Client: The target is a DUF6968 domain-containing protein from Pseudomonadota: MIETPFVDRRFELDGGELIVRFFAPSKAPGGEFQCPYVIGWPEREVRRYACGEDGLQALMLAMRTVHSDLVESDAYKAGRLTWCDQADLDLPPTWGVGPLYDRPPQP

My starting nanobody, numbered sequentially, is: QVQLQESGGGLVQAGGSLRLSCAASGTFSIYDTYGWYRQAPGKQREWVAGIFGSGSGFYADFVKGRFTISRDNAKNTVFLQMNSLKPEDTAVYYCNRDFTMSDDPDGPWGKGTQVTVSS

In silico complex, binder last:
Amino acid sequence: MIETPFVDRRFELDGGELIVRFFAPSKAPGGEFQCPYVIGWPEREVRRYACGEDGLQALMLAMRTVHSDLVESDAYKAGRLTWCDQADLDLPPTWGVGPLYDRPPQP
Amino acid sequence: QVQLQESGGGLVQAGGSLRLSCAASGTFSIYDTYGWYRQAPGKQREWVAGIFGSGSGFYADFVKGRFTISRDNAKNTVFLQMNSLKPEDTAVYYCNRDFTMSDDPDGPWGKGTQVTVSS
Repeated sequence: MIETPFVDRRFELDGGELIVRFFAPSKAPGGEFQCPYVIGWPEREVRRYACGEDGLQALMLAMRTVHSDLVESDAYKAGRLTWCDQADLDLPPTWGVGPLYDRPPQP
Repeated sequence: QVQLQESGGGLVQAGGSLRLSCAASGTFSIYDTYGWYRQAPGKQREWVAGIFGSGSGFYADFVKGRFTISRDNAKNTVFLQMNSLKPEDTAVYYCNRDFTMSDDPDGPWGKGTQVTVSS
């Protein structure tokens, strides 16, 4: 098992961090691609994986599932969980379109 | 989160068939991959089958050829058709969007549906 994440994100939580780690998607023996991920809640880690038809879909579904889980959490509903000090967590399906991206691109 | 409710279990003789249903409410997405798991008494929960948003299914080796997973996105429902049932298939069956690493499944599990296969 690869211990180093492929990518991660550090959210602000209660004056500290919530770290979510995604690991490189790989093809399982059954033919599906699996994207493992870990949600690093302070009280315990949640270790799961998403399944996709290819690695890209597995990764996208992992991020969508993480997004759903975070916004349904008590911490998020209480306003204690943010990304770049905003409630918009910039995860699929709404990623890449929020206030962080509204400025015109520079040449 | 999506809320999932399993149904369709029951008592059946070996060689028989059952069709399980997994009805989703809340934030069901037609693009998500869903799966079925099972847990026999005293054993760890194990993955049985999964279905992609496209409708393509994938299966654990021990159930290939006997079970077929399908989905009806208009009804937010995933099905598991189980044929040629064996006493070893006796378990509580669960559906879930959230797959776990190769350890015990962890996540929002419903009550499941009991399948009992008599010899």

What is the site like?

Consultant: The target offers a strand stretch, R48 to G52, with acidic E32 and E53 nearby and a helical face bearing L61, T65, D69 and E72. The binder's CDR3 pairs backbone to backbone with target Y49, while CDR2 rests on the two nearby glutamates. All structures and outcomes here are computed, not measured, with each effect drawn from comparing predicted interfaces. Each mutant is built on and judged against the working design, the best so far.

Client: Take Y31L, D32G and F52H. Binder Y31 and D32 in CDR1 graze target L61 and R64; F52 in CDR2 lies against target E32, G52 and E53. Stronger binder, weaker or no change?

Consultant: Predicted to be much weaker, with no reliable pose. Losing the phenyl ring's broad contact may matter, but the three substitutions cannot be separated.

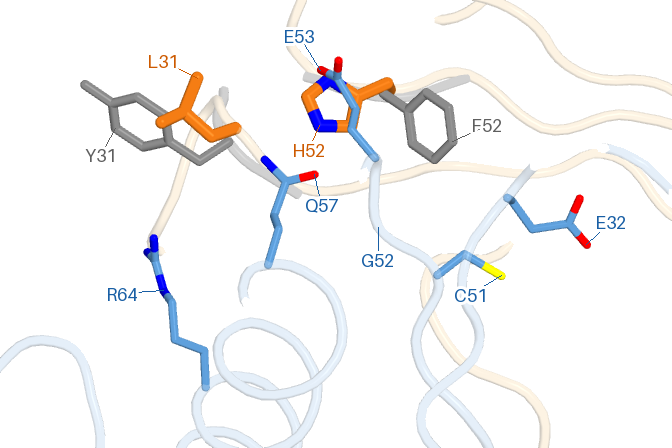
F52H and Y31L near target E32, G52, E53 and R64, with old side chains gray, new ones orange and target residues blue. The close-ups each come from a single predicted structure, whose polar contacts are dashed; only those that persist from model to model count as bonds in the text.

Client: Would D32K, S54G, M101L and G107V make binding worse or better? Binder D32 grazes the helix, S54 hydrogen-bonds to target E53, and in CDR3, M101 lies along target R47 to Y49 while G107 brushes R48.

Consultant: Worse, the predictions say, and the placement is uncertain. Glycine cannot supply serine's hydroxyl, which is one possible cost.

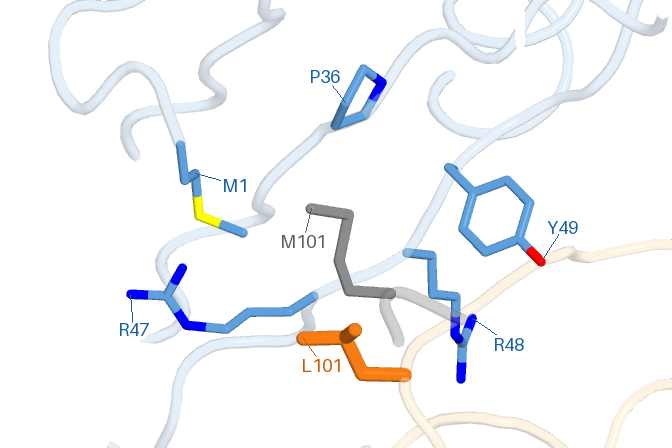
M101L beside target R47, R48 and Y49.

Client: Binder S56 in CDR2 has no steady contact. D98 in CDR3 forms a salt bridge with target R48 but sits near the like-charged D69. Do S56R and D98M enhance binding?

Consultant: Yes, predicted binding is enhanced, and this becomes the working design. R56 forms a salt bridge with target E53, and M98 settles on target C51. Adding a charge pair while removing a repulsion plausibly outweighs the lost bridge.

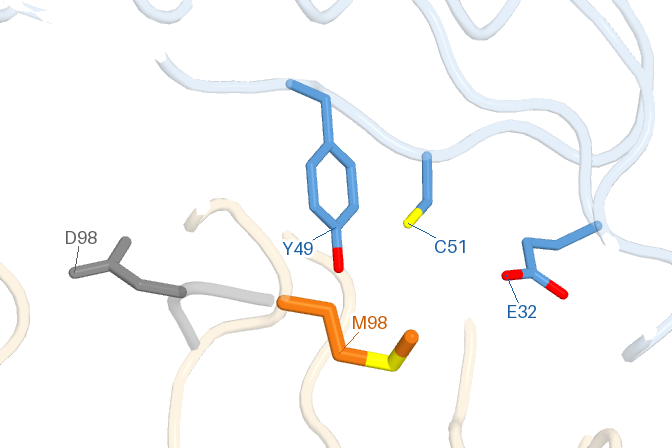
D98M near target Y49 and C51.

Client: Binder F28 and S102 lack steady contacts; F99 leans on target R48 and pairs with Y49's backbone. True or false: F28I, F99I and S102G boost affinity.

Consultant: True, predicted affinity rises, and all three carry forward. I99 keeps both contacts, I28 and G102 make none, and binder M98 now reaches target Y49. Isoleucine's preference for strands may help, though the contacts explain little.

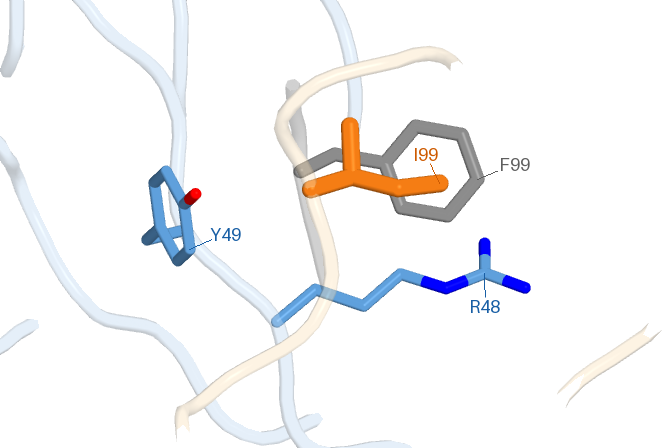
F99I beside target R48 and Y49.

Client: Good or bad for binding: T33I with I99F? Binder T33 in CDR1 rests on target C51, and I99 holds R48 and Y49.

Consultant: Very bad in the prediction, with no dependable pose. Earlier designs accommodated F99, so suspicion falls on T33I, which swaps a hydroxyl for greasy bulk beside the target strand.

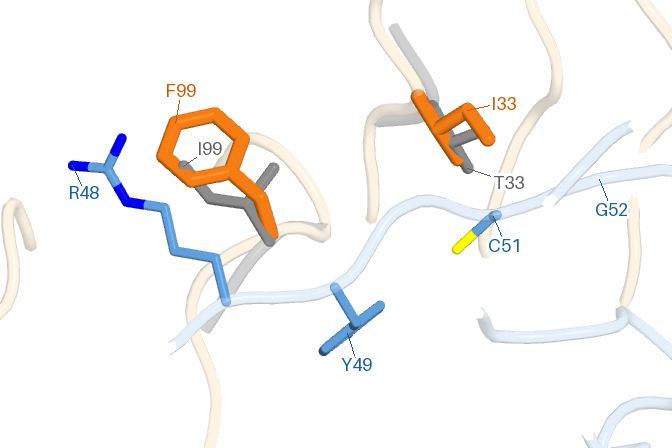
I99F and T33I near target R48, Y49 and C51.

Client: Do D32I, F52W, R56S and Y59R hurt or help? Binder D32 brushes target T65, F52 covers E32 and C51 to E53, R56 pairs with E53, and Y59 skims G30.

Consultant: They are predicted to hurt badly, leaving no clear binding mode. The R56 salt bridge is forfeited, and tryptophan may fit the F52 spot poorly.

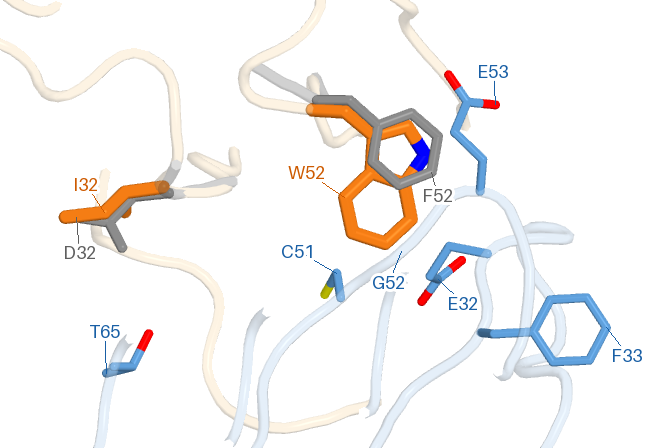
F52W and D32I near target E32, C51, E53 and T65.

Client: Consider Y31F, F52Q, M98W and T100N. Binder Y31 now rests on target L61 and R64, hydrogen-bonding to the latter. F52 covers its usual patch, M98 contacts target Y49 and C51, and T100 grazes Y49. Stronger, weaker or unchanged?

Consultant: Far weaker, as modelled, and no pose is trustworthy. F52 is again replaced, though the missing Y31 hydroxyl or bulky W98 could contribute.

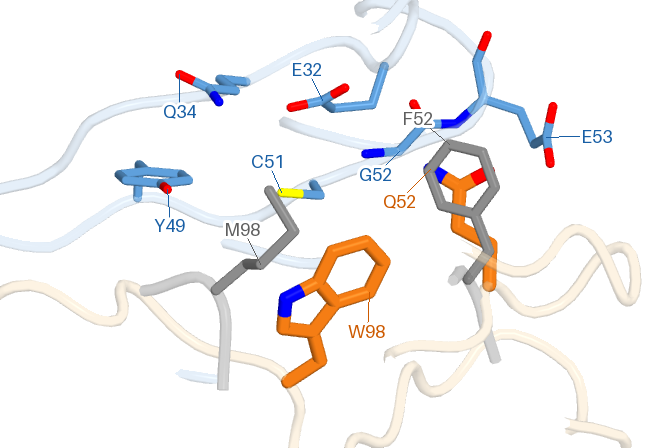
F52Q and M98W near target E32, Y49, C51 and E53.

Client: Would S29T, Y31N and G53P make it worse or better? Binder S29 and G53 have no steady contacts, while Y31 holds target L61 and R64.

Consultant: Much worse, by prediction. T29 finds no partner, N31 only skims target R64, Y101 and D102, and P53 brushes Q57, L61 and L100. Binder T33 and T100 gain hydrogen bonds to the target strand, but F52 and M98 each lose a contact. Nothing seems to compensate enough for the tyrosine's packing.

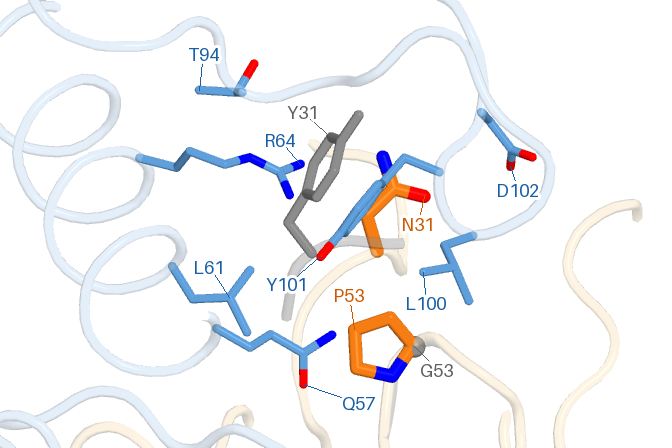
Y31N and G53P near target Q57, L61 and R64.

Client: Is binding enhanced by Y31K and F58K? Binder Y31 sits on target L61 and R64, and F58 in CDR2 on target E32.

Consultant: No, it is predicted to fall sharply, with no settled pose. Lysine at 31 could be repelled by target R64, and at 58 an opposite charge may not replace a flat ring.

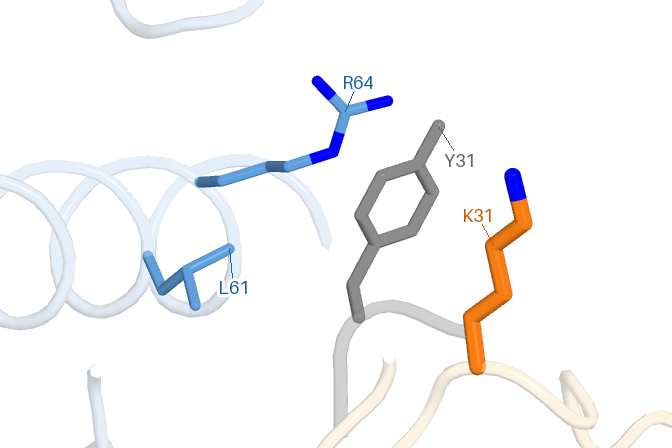
Y31K beside target L61 and R64.

Client: Binder Y31 holds the helix, M98 contacts target Y49 and C51, T100 grazes Y49, and M101 spans P36, R48 and Y49. True or false: Y31D, M98F, T100L and M101Q raise affinity.

Consultant: False; computed affinity drops steeply. L100 gains packing on target R48 and Y49, but F98 keeps only C51, D31 hardly reaches the helix and Q101 loses steady contact. The lost hydrophobic packing probably outweighs the gain.

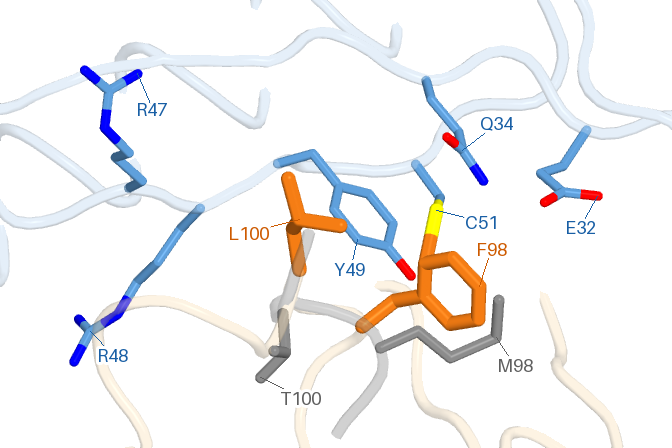
M98F and T100L near target R48, Y49 and C51.

Client: Good or bad: R56Y, M98L and I99R? Binder R56 pairs with target E53, M98 contacts Y49 and C51, and I99 holds R48 and Y49.

Consultant: Predicted to be very bad. The pose shifts, and Y56 and L98 only skim their former partners. R99 keeps the backbone bond but puts positive charge beside target R48, a likely repulsion.

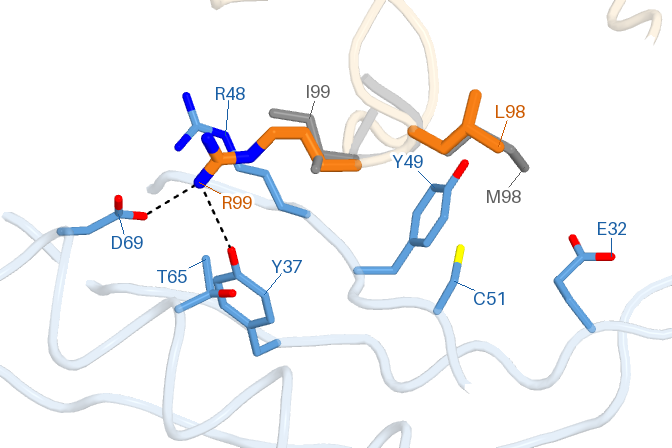
I99R and M98L near target R48, Y49 and C51.

Client: Say whether D32K and T33E hurt or help. Binder D32 brushes target T65, and T33 rests on C51.

Consultant: They hurt greatly in the model. K32 finds no steady partner, E33 lies against target C51 and L61, and the binder shifts, with M98 leaving target Y49. A carboxylate probably suits those nonpolar neighbors poorly.

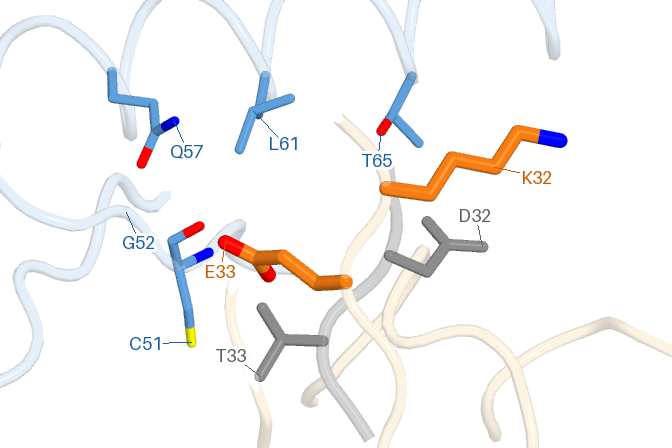
T33E and D32K near target C51, L61 and T65.

Client: Binder F52 covers target E32 and C51 to E53, and F58 also leans on E32. With F52T and F58R, is it stronger, weaker or the same?

Consultant: Much weaker is the prediction, without a credible pose. Both rings are gone, which suggests this acidic patch needs flat packing surfaces that a positive charge cannot replace.

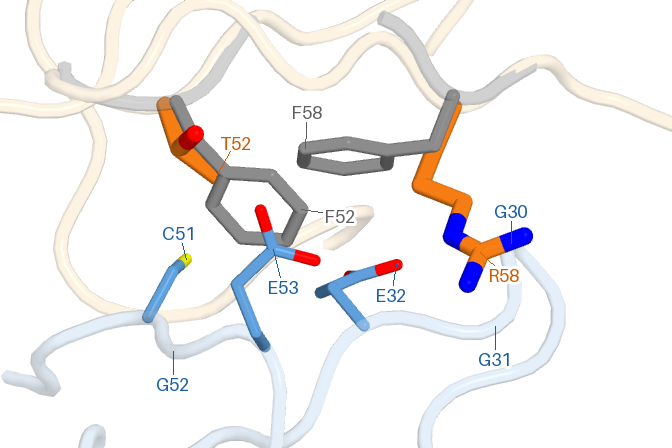
F52T and F58R near target E32, G52 and E53.

Client: Would Y31F, F58D and I99W be worse or better? The old residues contact, respectively, target L61 and R64, target E32, and target R48 and Y49.

Consultant: The forecast is far worse, with no convincing placement. D58 would set one acid against another, target E32, although the other two substitutions may share the blame.

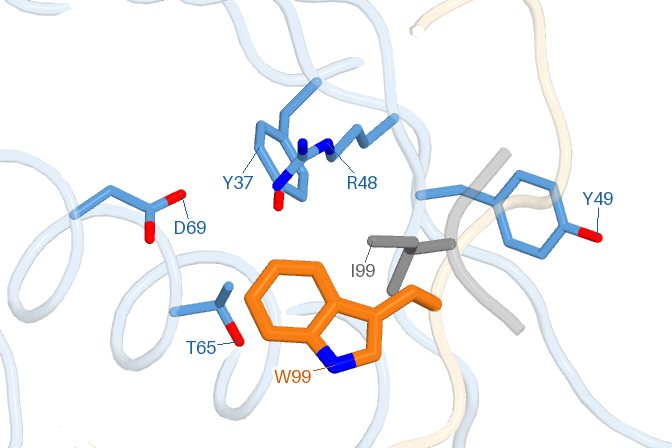
I99W near target Y37, R48 and Y49.

Client: Do T27Y, Y31N, D32N and G53P enhance binding? Binder T27 and G53 have no steady contacts, Y31 holds target L61 and R64, and D32 brushes T65.

Consultant: Yes, modelled binding improves, making this the working design. In a shifted pose, Y27 lies on target E72 and N32 hydrogen-bonds to T65, while N31 and P53 touch only lightly. Binder R97 gains a salt bridge with target D69, and T33 and T100 hydrogen-bond to the target strand. Y31N and G53P fared poorly alongside S29T, so the new helix contacts from Y27 and N32 may make the difference.

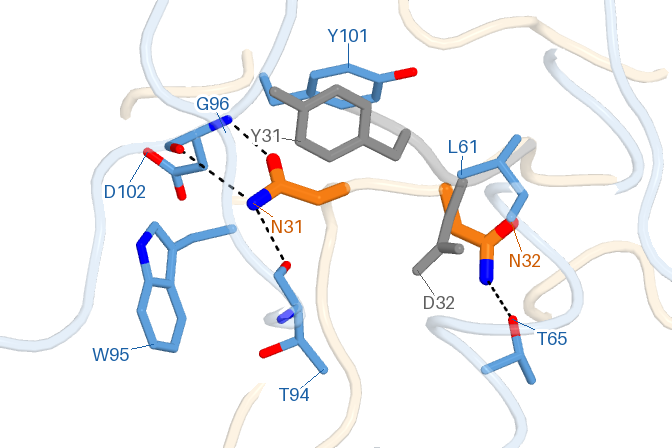
Y31N and D32N near target L61 and T65.

Client: Binder R56 pairs with target E53, M101 rests on and hydrogen-bonds to Y49, and G107's backbone bonds to R48. True or false: R56Y, M101W and G107Q boost affinity.

Consultant: False; expected affinity falls a long way. Y56 merely packs against target E53, W101 reaches Q34, P36 and Y49, and Q107 loses contact. The pose moves, breaking the binder's bonds from N32, T33 and R97, and the new packing apparently cannot compensate.

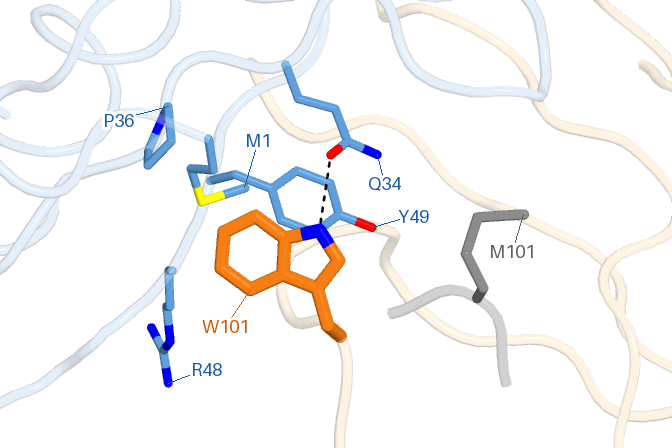
M101W near target Q34, P36 and Y49.

Client: Good or bad: S29T and M101G? Binder S29 has no steady contact, and M101 engages target Y49.

Consultant: Bad, according to the prediction. T29 still has no partner, and G101 scarcely meets target Y49, so losing methionine's packing is the likelier cause.

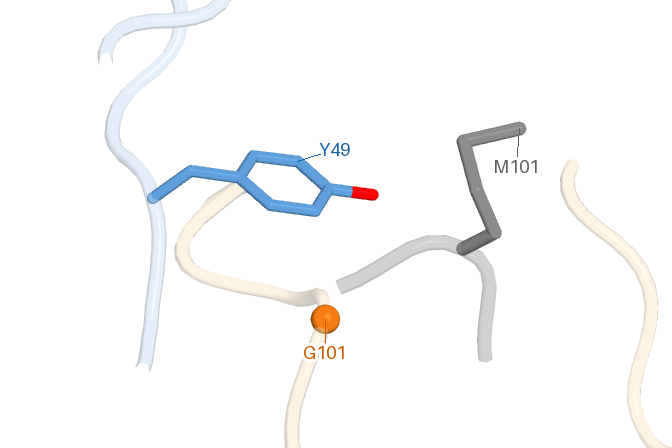
M101G beside target Y49.

Client: Do N31L, M101W and G107Q hurt or help? Binder N31 grazes target L61, M101 engages Y49, and G107 bonds to R48.

Consultant: They are expected to hurt. L31 meets target Y101, and W101 hydrogen-bonds to Q34 and covers P36, R48 and Y49, but the backbone bonds from 101 and 107 disappear. The drop is smaller than when these two substitutions came with R56Y, hinting that the salt bridge matters.

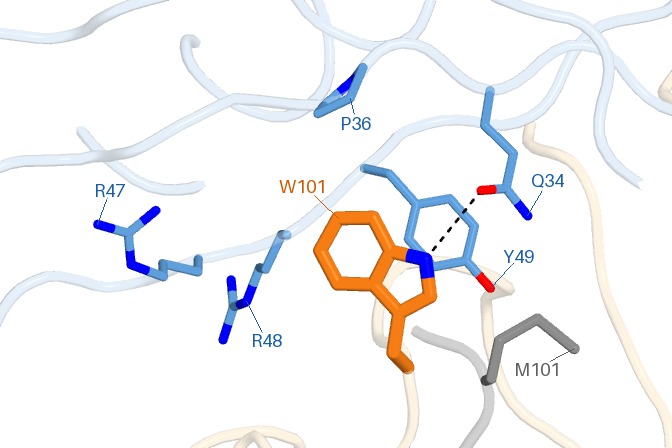
M101W near target Q34, P36, R48 and Y49.

Client: Binder M101 engages target Y49, and D103 has no steady contact. Which bin for M101G with D103R: stronger, weaker or no change?

Consultant: Weaker, as computed. R103 forms a salt bridge with target E32, and both new residues bond to Y49 through their backbones. But the pose shifts, and binder N32 and R97 release target T65 and D69, probably costing more than is gained.

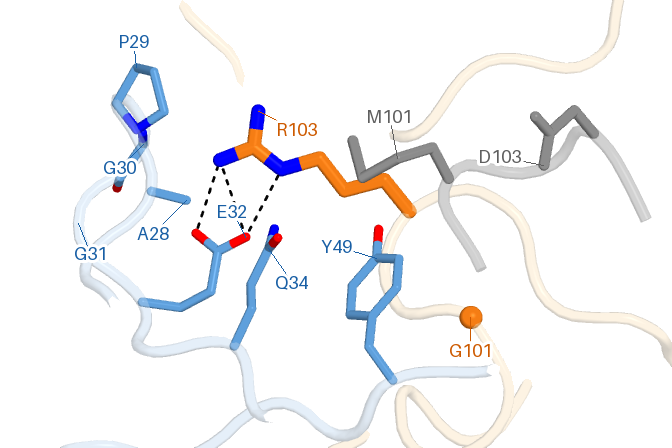
D103R and M101G near target E32, Q34 and Y49.

Client: Which design is best overall?

Consultant: The one carrying T27Y, F28I, Y31N, D32N, G53P, S56R, D98M, F99I and S102G. It is predicted to bind far better than the start, with moderate confidence in its interface: QVQLQESGGGLVQAGGSLRLSCAASGYISINNTYGWYRQAPGKQREWVAGIFPSGRGFYADFVKGRFTISRDNAKNTVFLQMNSLKPEDTAVYYCNRMITMGDDPDGPWGKGTQVTVSS

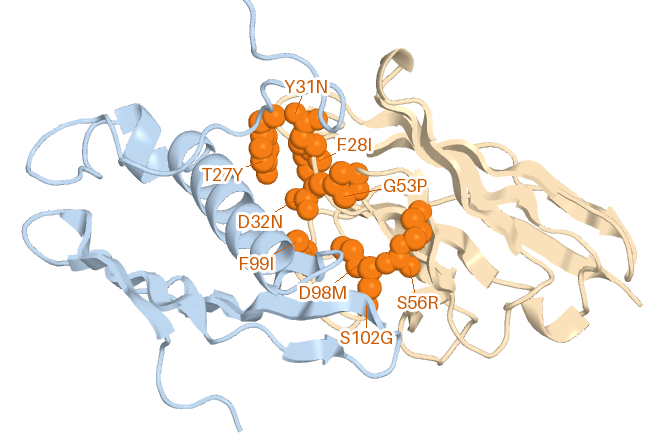
The whole final complex, target pale blue and binder pale orange, with side chains that differ from the start as orange spheres.

Client: So what does this target want?

Consultant: Substitutions came in groups, so individual roles are inferred. The predictions favor a CDR3 paired with the target strand: methionine at 98 on target C51, isoleucine at 99 on R48, and methionine at 101 on Y49. Small, polar binder T33 bonds to target C51's backbone, and G107's backbone to R48, while binder D104 and D106 balance target R48 and R44.

Around target E32 and E53, they favor phenylalanines at binder 52 and 58, a serine hydroxyl at 54 and arginine at 56. On the helix, they favor binder Y27 against target E72, neutral N32 bonding to T65, and R97 paired with D69.

They disfavor replacing either CDR2 phenylalanine, T33 or M101, putting arginine at 99 beside target R48, and removing Y31 without other helix contacts to compensate. Extra contacts in one place tend not to pay when established bonds elsewhere are lost.